Editing a minibinder against a bacterial ComF family protein

The target is a bacterial ComF family protein: MATPAGPVAERMFAAIRQEWADLFPDGCRPVIVPVPILPRKYFRRGFNLPALVGGRLARLAGWPFDPLLLLRTRERLPQAALPLSLREGNVRGAFAVSPGRGIPPEILLLDDVYTSGATAAECARTLKRAGAEHIVILTVSRAVP

The starting binder is: MSKEELEKLLKELEEAFGKVLESPKFKSMSDEDKETIINLYLQMRAALKFFIEEDMSSENSVKTVRNFIKFLKEIAKMQ

Co-folded model of the target and the binder:
Amino acid sequence: MATPAGPVAERMFAAIRQEWADLFPDGCRPVIVPVPILPRKYFRRGFNLPALVGGRLARLAGWPFDPLLLLRTRERLPQAALPLSLREGNVRGAFAVSPGRGIPPEILLLDDVYTSGATAAECARTLKRAGAEHIVILTVSRAVP
Amino acid sequence: MSKEELEKLLKELEEAFGKVLESPKFKSMSDEDKETIINLYLQMRAALKFFIEEDMSSENSVKTVRNFIKFLKEIAKMQ
């Protein structure tokens, strides 16, 4: 039970209906996919914030949620030790689409505000190569403690 | 999928991973390969716990977990 995830999901759902309505036409049902993060951040709580928010958002929107569509296979980047250019290279190849699955054509990819845009972009490229047609990337707000 | 079925699947995943940790094949793997298997395990365990806590499931995510359990069992049998 993650109290901060509920209010963040509600705010994001409201934004989807209002500020971002053009990205989600009537009748669209994208699969919500959280950007997988380093498992060491799965402390005693079990999930990252985008996954917690994504699951709650899926319930609110009536959209499918698939937290295992995109997997992080390797932890190549010590965050403090590598220059940004090397971090971008390490991010490439760190993600895979779950094998043996059909790829949904419409995806809402949720990322953490504290990751670089390179992570979300690499995830989107991975999903595109696997067959996704439309990917919207949204960042989970930090306003909730 | 019911909460009981998810809990059974979580137990299956944990048991399969435990056998991998004891297996000669896993012990002989590079640190990088061990890290990959551990990372995948932790992600799938976290997703099942989330589904149980939130009383929800994803058919596709469950399929991913079942395929990974199969992979773990194959690793445990090697050597």

All structures and binding changes described here are computed predictions, and none has been measured.

Step 1 is F71L in helix 4 of the binder, where F71 has no stable contact with the target. With F71L, predicted binding improves, and this becomes the working design. L71 makes no stable contact either. Binder N39 shifts from target P39 to L38, and binder E32 loses a salt bridge to target R76, but neither change explains the gain.

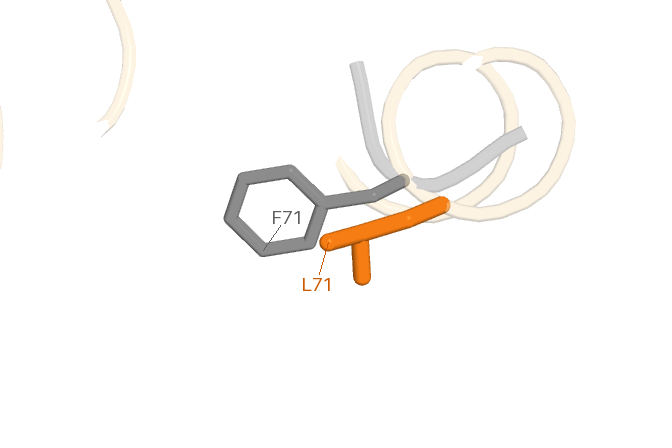
F71L, with the old side chain gray and the new one orange; target residues, blue in close-ups, are too distant to appear here. Only one of the repeated predictions is pictured each time, with dashes for its possible hydrogen bonds; the description keeps to bonds found in a majority of the models.

Step 2 is A47V in helix 3, where A47 rests against target L68. Provided A47V is present, the binder's hold is expected to stay about the same, so the edit is not kept. The larger valine also reaches target P67, but amid other packing shifts this brings no clear benefit.

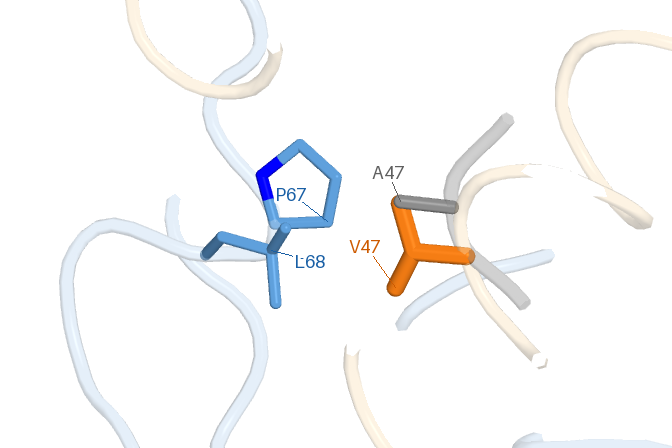
A47V beside target P67 and L68.

Step 3 is N39S+S61L. N39, in helix 3, touches target L38, while S61, in helix 4, hydrogen bonds to target D66 and touches L68. The computed call on this pair is unfavorable, and it is dropped. S39 meets target P39 and bonds to the R72 backbone. L61 still touches L68 but has no hydroxyl for D66, and binder S58 loses its bond to the target F65 backbone. These lost bonds may be the cost, though the edits are not separated.

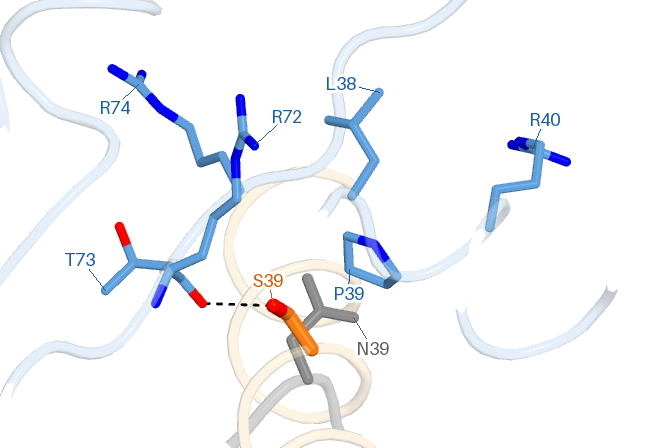
N39S among target L38, P39, R40 and R72.

Step 4 is T64Y in helix 4. T64 lies against target L68 and S98 and hydrogen bonds to R101. With T64Y, predicted binding weakens sharply, and the threonine stays. Tyrosine keeps the packing and adds target P99, but loses the R101 bond. Its long ring probably cannot place a hydroxyl where threonine does.

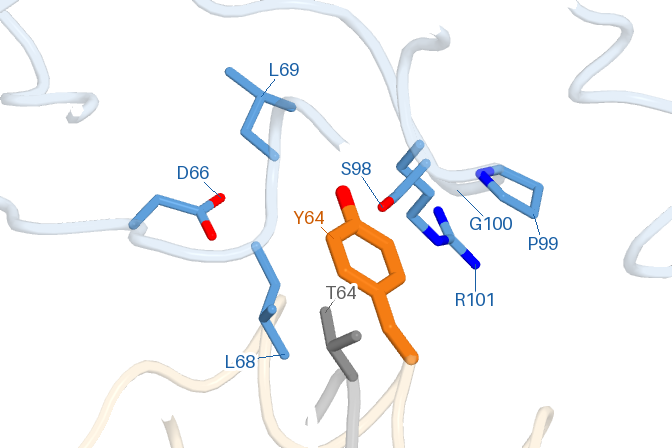
T64Y near target L68, S98, P99 and R101.

Step 5 is D33Q+F50M+E74K. F50, in helix 3, touches target L52, G55 and F65; D33 in helix 3 and E74 in helix 4 have no stable target contacts. Provided these edits are present, the modelled hold tightens, and all three join the working design. M50 fits against target A51, L52, F65 and P67, while Q33 and K74 remain unengaged. Flexible methionine may suit this hydrophobic patch better than a rigid ring, but the charge changes could also contribute.

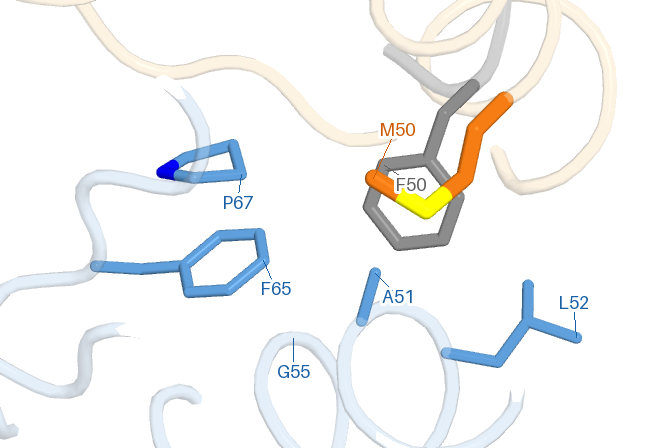
F50M against target A51, L52, G55, F65 and P67.

Step 6 is F51W+T64Y. F51, in helix 3, sits on target P67, and T64 touches target L68 and bonds to R101. The prediction for the pair is strongly unfavorable, and neither edit is kept. The binder cannot be placed reliably, so there are no new contacts to interpret. T64Y is already damaging alone, and this step cannot show what F51W adds.

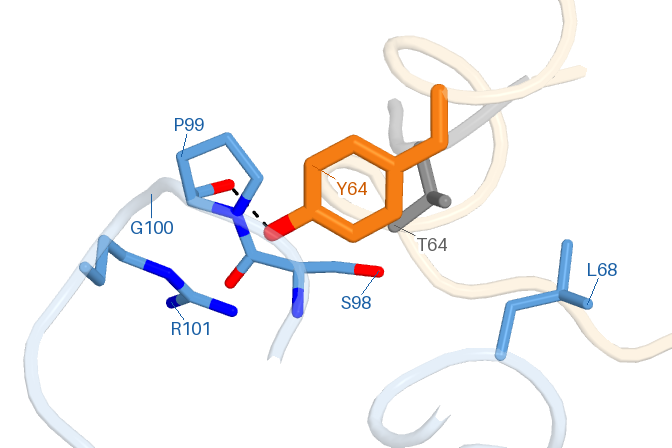
T64Y with target L68, S98, P99, G100 and R101.

Step 7 is L42M in helix 3, where L42 leans on target P39. With L42M, predicted binding holds steady, and the working design keeps leucine. Methionine makes the same contact, suggesting that either hydrophobic side chain can cover the proline.

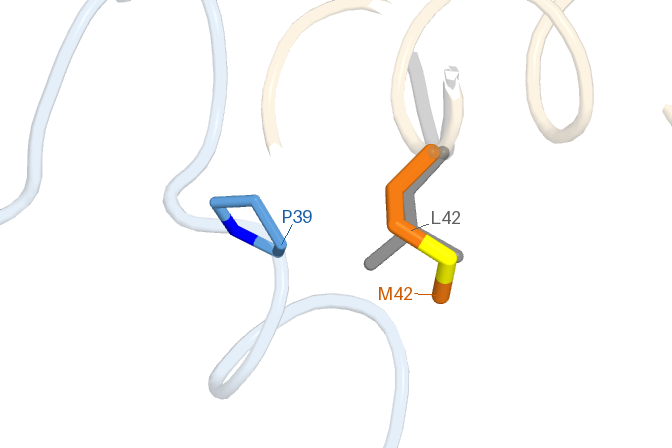
L42M next to target P39.

Step 8 is N39D+S61T. Binder N39 now touches target P39. Binder S61 lies against target P67 and L68 and hydrogen bonds to D66 and the L68 backbone. Provided both edits are present, the hold is predicted to loosen, so the pair is set aside. D39 adds a salt bridge to target R40. T61 keeps the D66 bond but loses the backbone bond, and binder M44 comes off target L68. Threonine's extra methyl may disturb a closely fitted site.

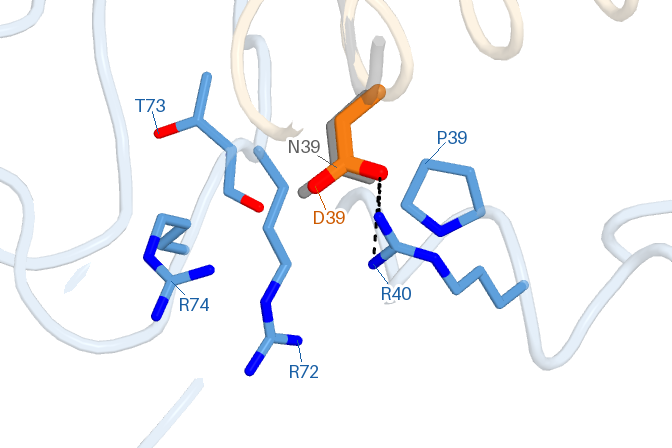
N39D near target P39, R40, R72 and R74.

Step 9 is E35G+T36Y+M50E, all in helix 3. E35 touches target R74, T36 grazes target T73, and M50 covers target A51, L52, F65 and P67. The computed call is strongly unfavorable, and the edits are discarded. G35 loses its contact, Y36 settles on T73, and E50 leaves the hydrophobic patch for target Y42 and the N48 backbone. A charge probably suits that patch poorly, and glycine may destabilize the helix, but no single edit can be blamed.

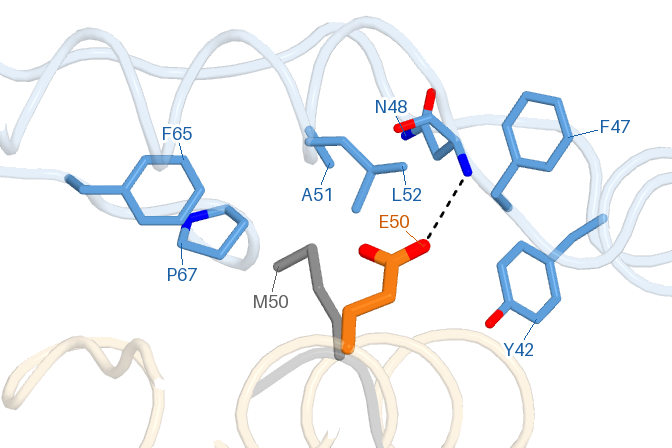
M50E with target Y42, N48, A51, L52, F65 and P67.

Step 10 is N39D+A47V in helix 3, where N39 touches target P39 and A47 touches target L68. With N39D+A47V, predicted binding improves, and both enter the working design. D39 forms a salt bridge with target R40, and V47 spans target P67 and L68. Charge pairing and fuller packing may work together, although A47V alone is neutral in an earlier design. The result also points to S61T as the likely liability in step 8.

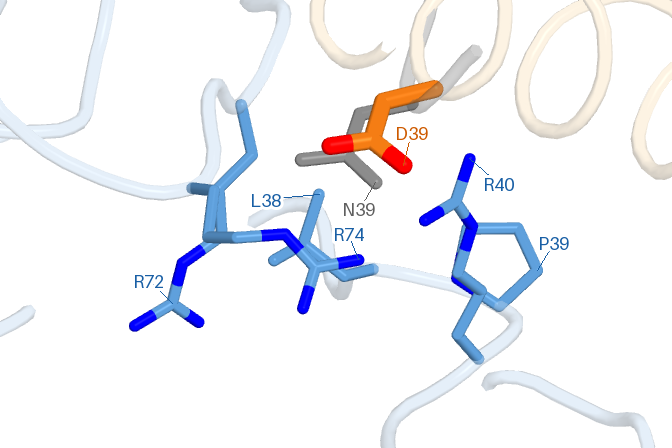
N39D among target L38, P39, R40, R72 and R74.

Step 11 is I38R in helix 3, where I38 lies along target R40. Provided I38R is present, the expected hold is about unchanged, and the edit is not adopted. R38 finds no stable partner, perhaps because R40 repels it, and binder D39 loses its salt bridge. That this costs so little suggests the bridge is not essential.

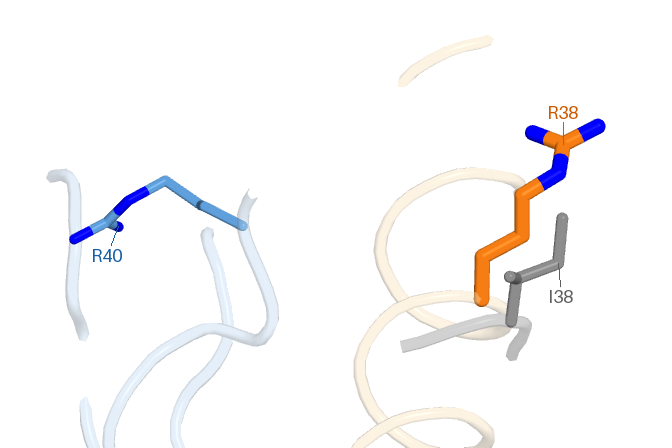
I38R beside target R40.

Step 12 is I38L, replacing the same isoleucine next to target R40. The computed call is neutral, so isoleucine stays. Leucine only brushes R40, while binder D39 picks up target T73. Together with I38R, this suggests that packing from position 38 matters little.

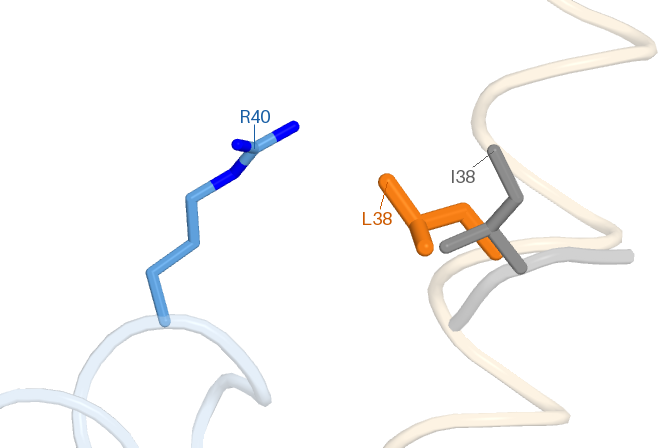
I38L beside target R40.

Step 13 is Q33I+I37L+N67F. In helix 3, Q33 now touches target A81 and bonds to its backbone, while I37 has no stable contact. N67, in helix 4, grazes target P99. With these edits, modelled binding holds steady, and none is kept. I33 loses the bond and only skims target L77 and A81, L37 stays unengaged, and F67 rests on P99. A loss and a gain may cancel, or both may be minor.

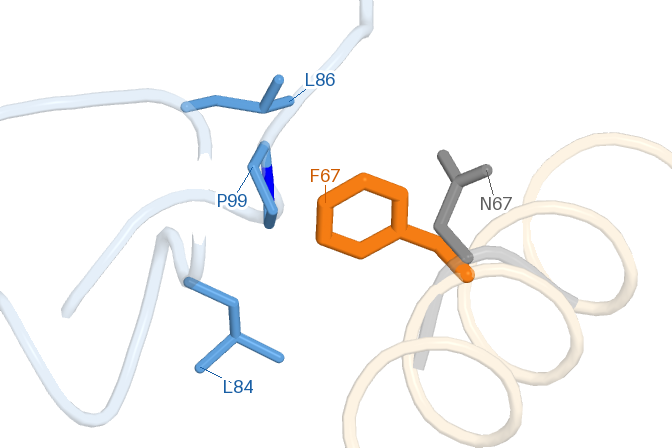
N67F near target L84, L86 and P99.

Step 14 is F51W alone, at the helix 3 position that sits on target P67. Provided F51W is present, the hold is predicted to loosen greatly, and phenylalanine stays. W51 still touches P67, and binder D39 gains target P39, so the contacts do not explain the drop. The larger ring may be hard to accommodate.

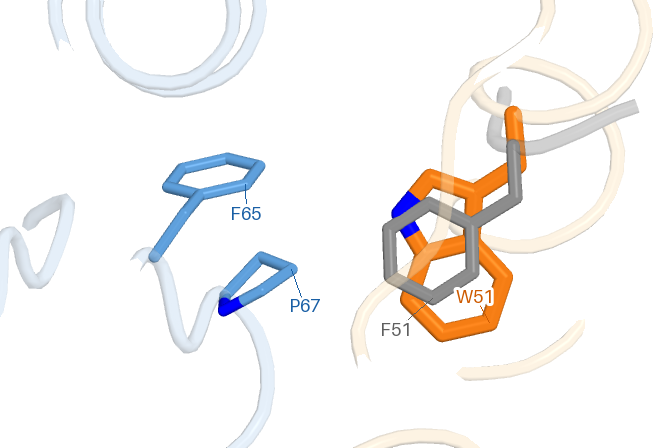
F51W against target F65 and P67.

Step 15 is M56L in the loop between helices 3 and 4, where M56 touches target G55. The predicted effect on binding is neutral, and the working design is unchanged. Leucine makes the same contact, so either hydrophobic side chain appears adequate.

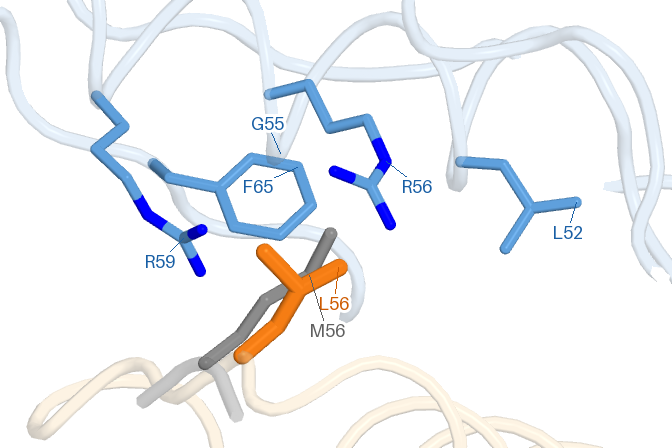
M56L near target L52, G55, R56, R59 and F65.

Step 16 is S58T+S61A. Binder S58, in the same loop, hydrogen bonds to the target F65 backbone. Binder S61 touches target P67 and L68 and bonds to D66 and the L68 backbone. With S58T+S61A, predicted binding weakens, and the pair is dropped. T58 touches F65 and A61 keeps the packing, but the hydrogen bonds of both serines are gone. Packing alone probably cannot replace them, though each edit's share is unknown.

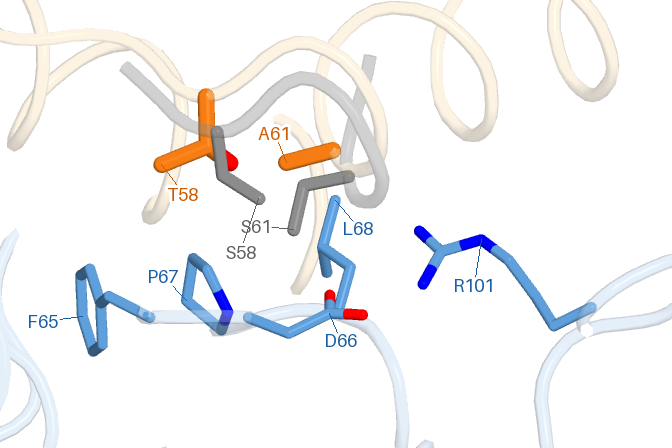
S58T+S61A along target F65, D66, P67 and L68.

The best design is the working design from step 10, carrying D33Q+N39D+A47V+F50M+F71L+E74K. It is predicted to bind far better than the starting binder, and its interface is modelled with confidence.

Its sequence is: MSKEELEKLLKELEEAFGKVLESPKFKSMSDEQKETIIDLYLQMRAVLKMFIEEDMSSENSVKTVRNFIKLLKKIAKMQ

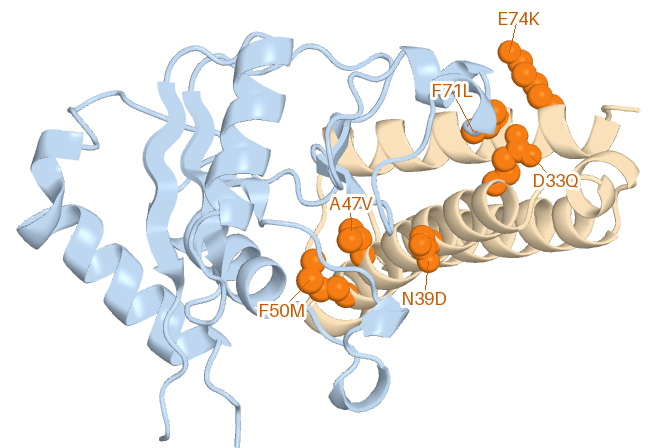
The final complex, with the target pale blue, the binder pale orange and the side chains that differ from the start as orange spheres.

The predictions favor a binder that lays a hydrophobic face of helix 3 across target A51, L52, F65, P67, L68 and L71. Binder L40, M44, V47, M50 and F51 supply that face. Phenylalanine is favored over tryptophan at 51, while valine at 47 and methionine at 50 improve the prediction only as parts of combined edits.

Beside this patch, the predictions favor small hydroxyl side chains: binder S58 for the target F65 backbone, S61 for target D66 and the L68 backbone, and T64 for target R101. Binder Q33 and Q43 bond to the target backbone at A81 and R72, and acidic binder E35, D39 and E54 pair with target R74, R40 and R56, though no step isolates a benefit from any of these. Binder positions 38, 42 and 56 tolerate the replacements tried, and leucine is favored over phenylalanine at 71 despite having no stable target contact.

The predictions argue most clearly against tryptophan at binder position 51 and tyrosine at 64. On the evidence of combined edits, they also argue against replacing S61 or putting an acidic side chain at position 50.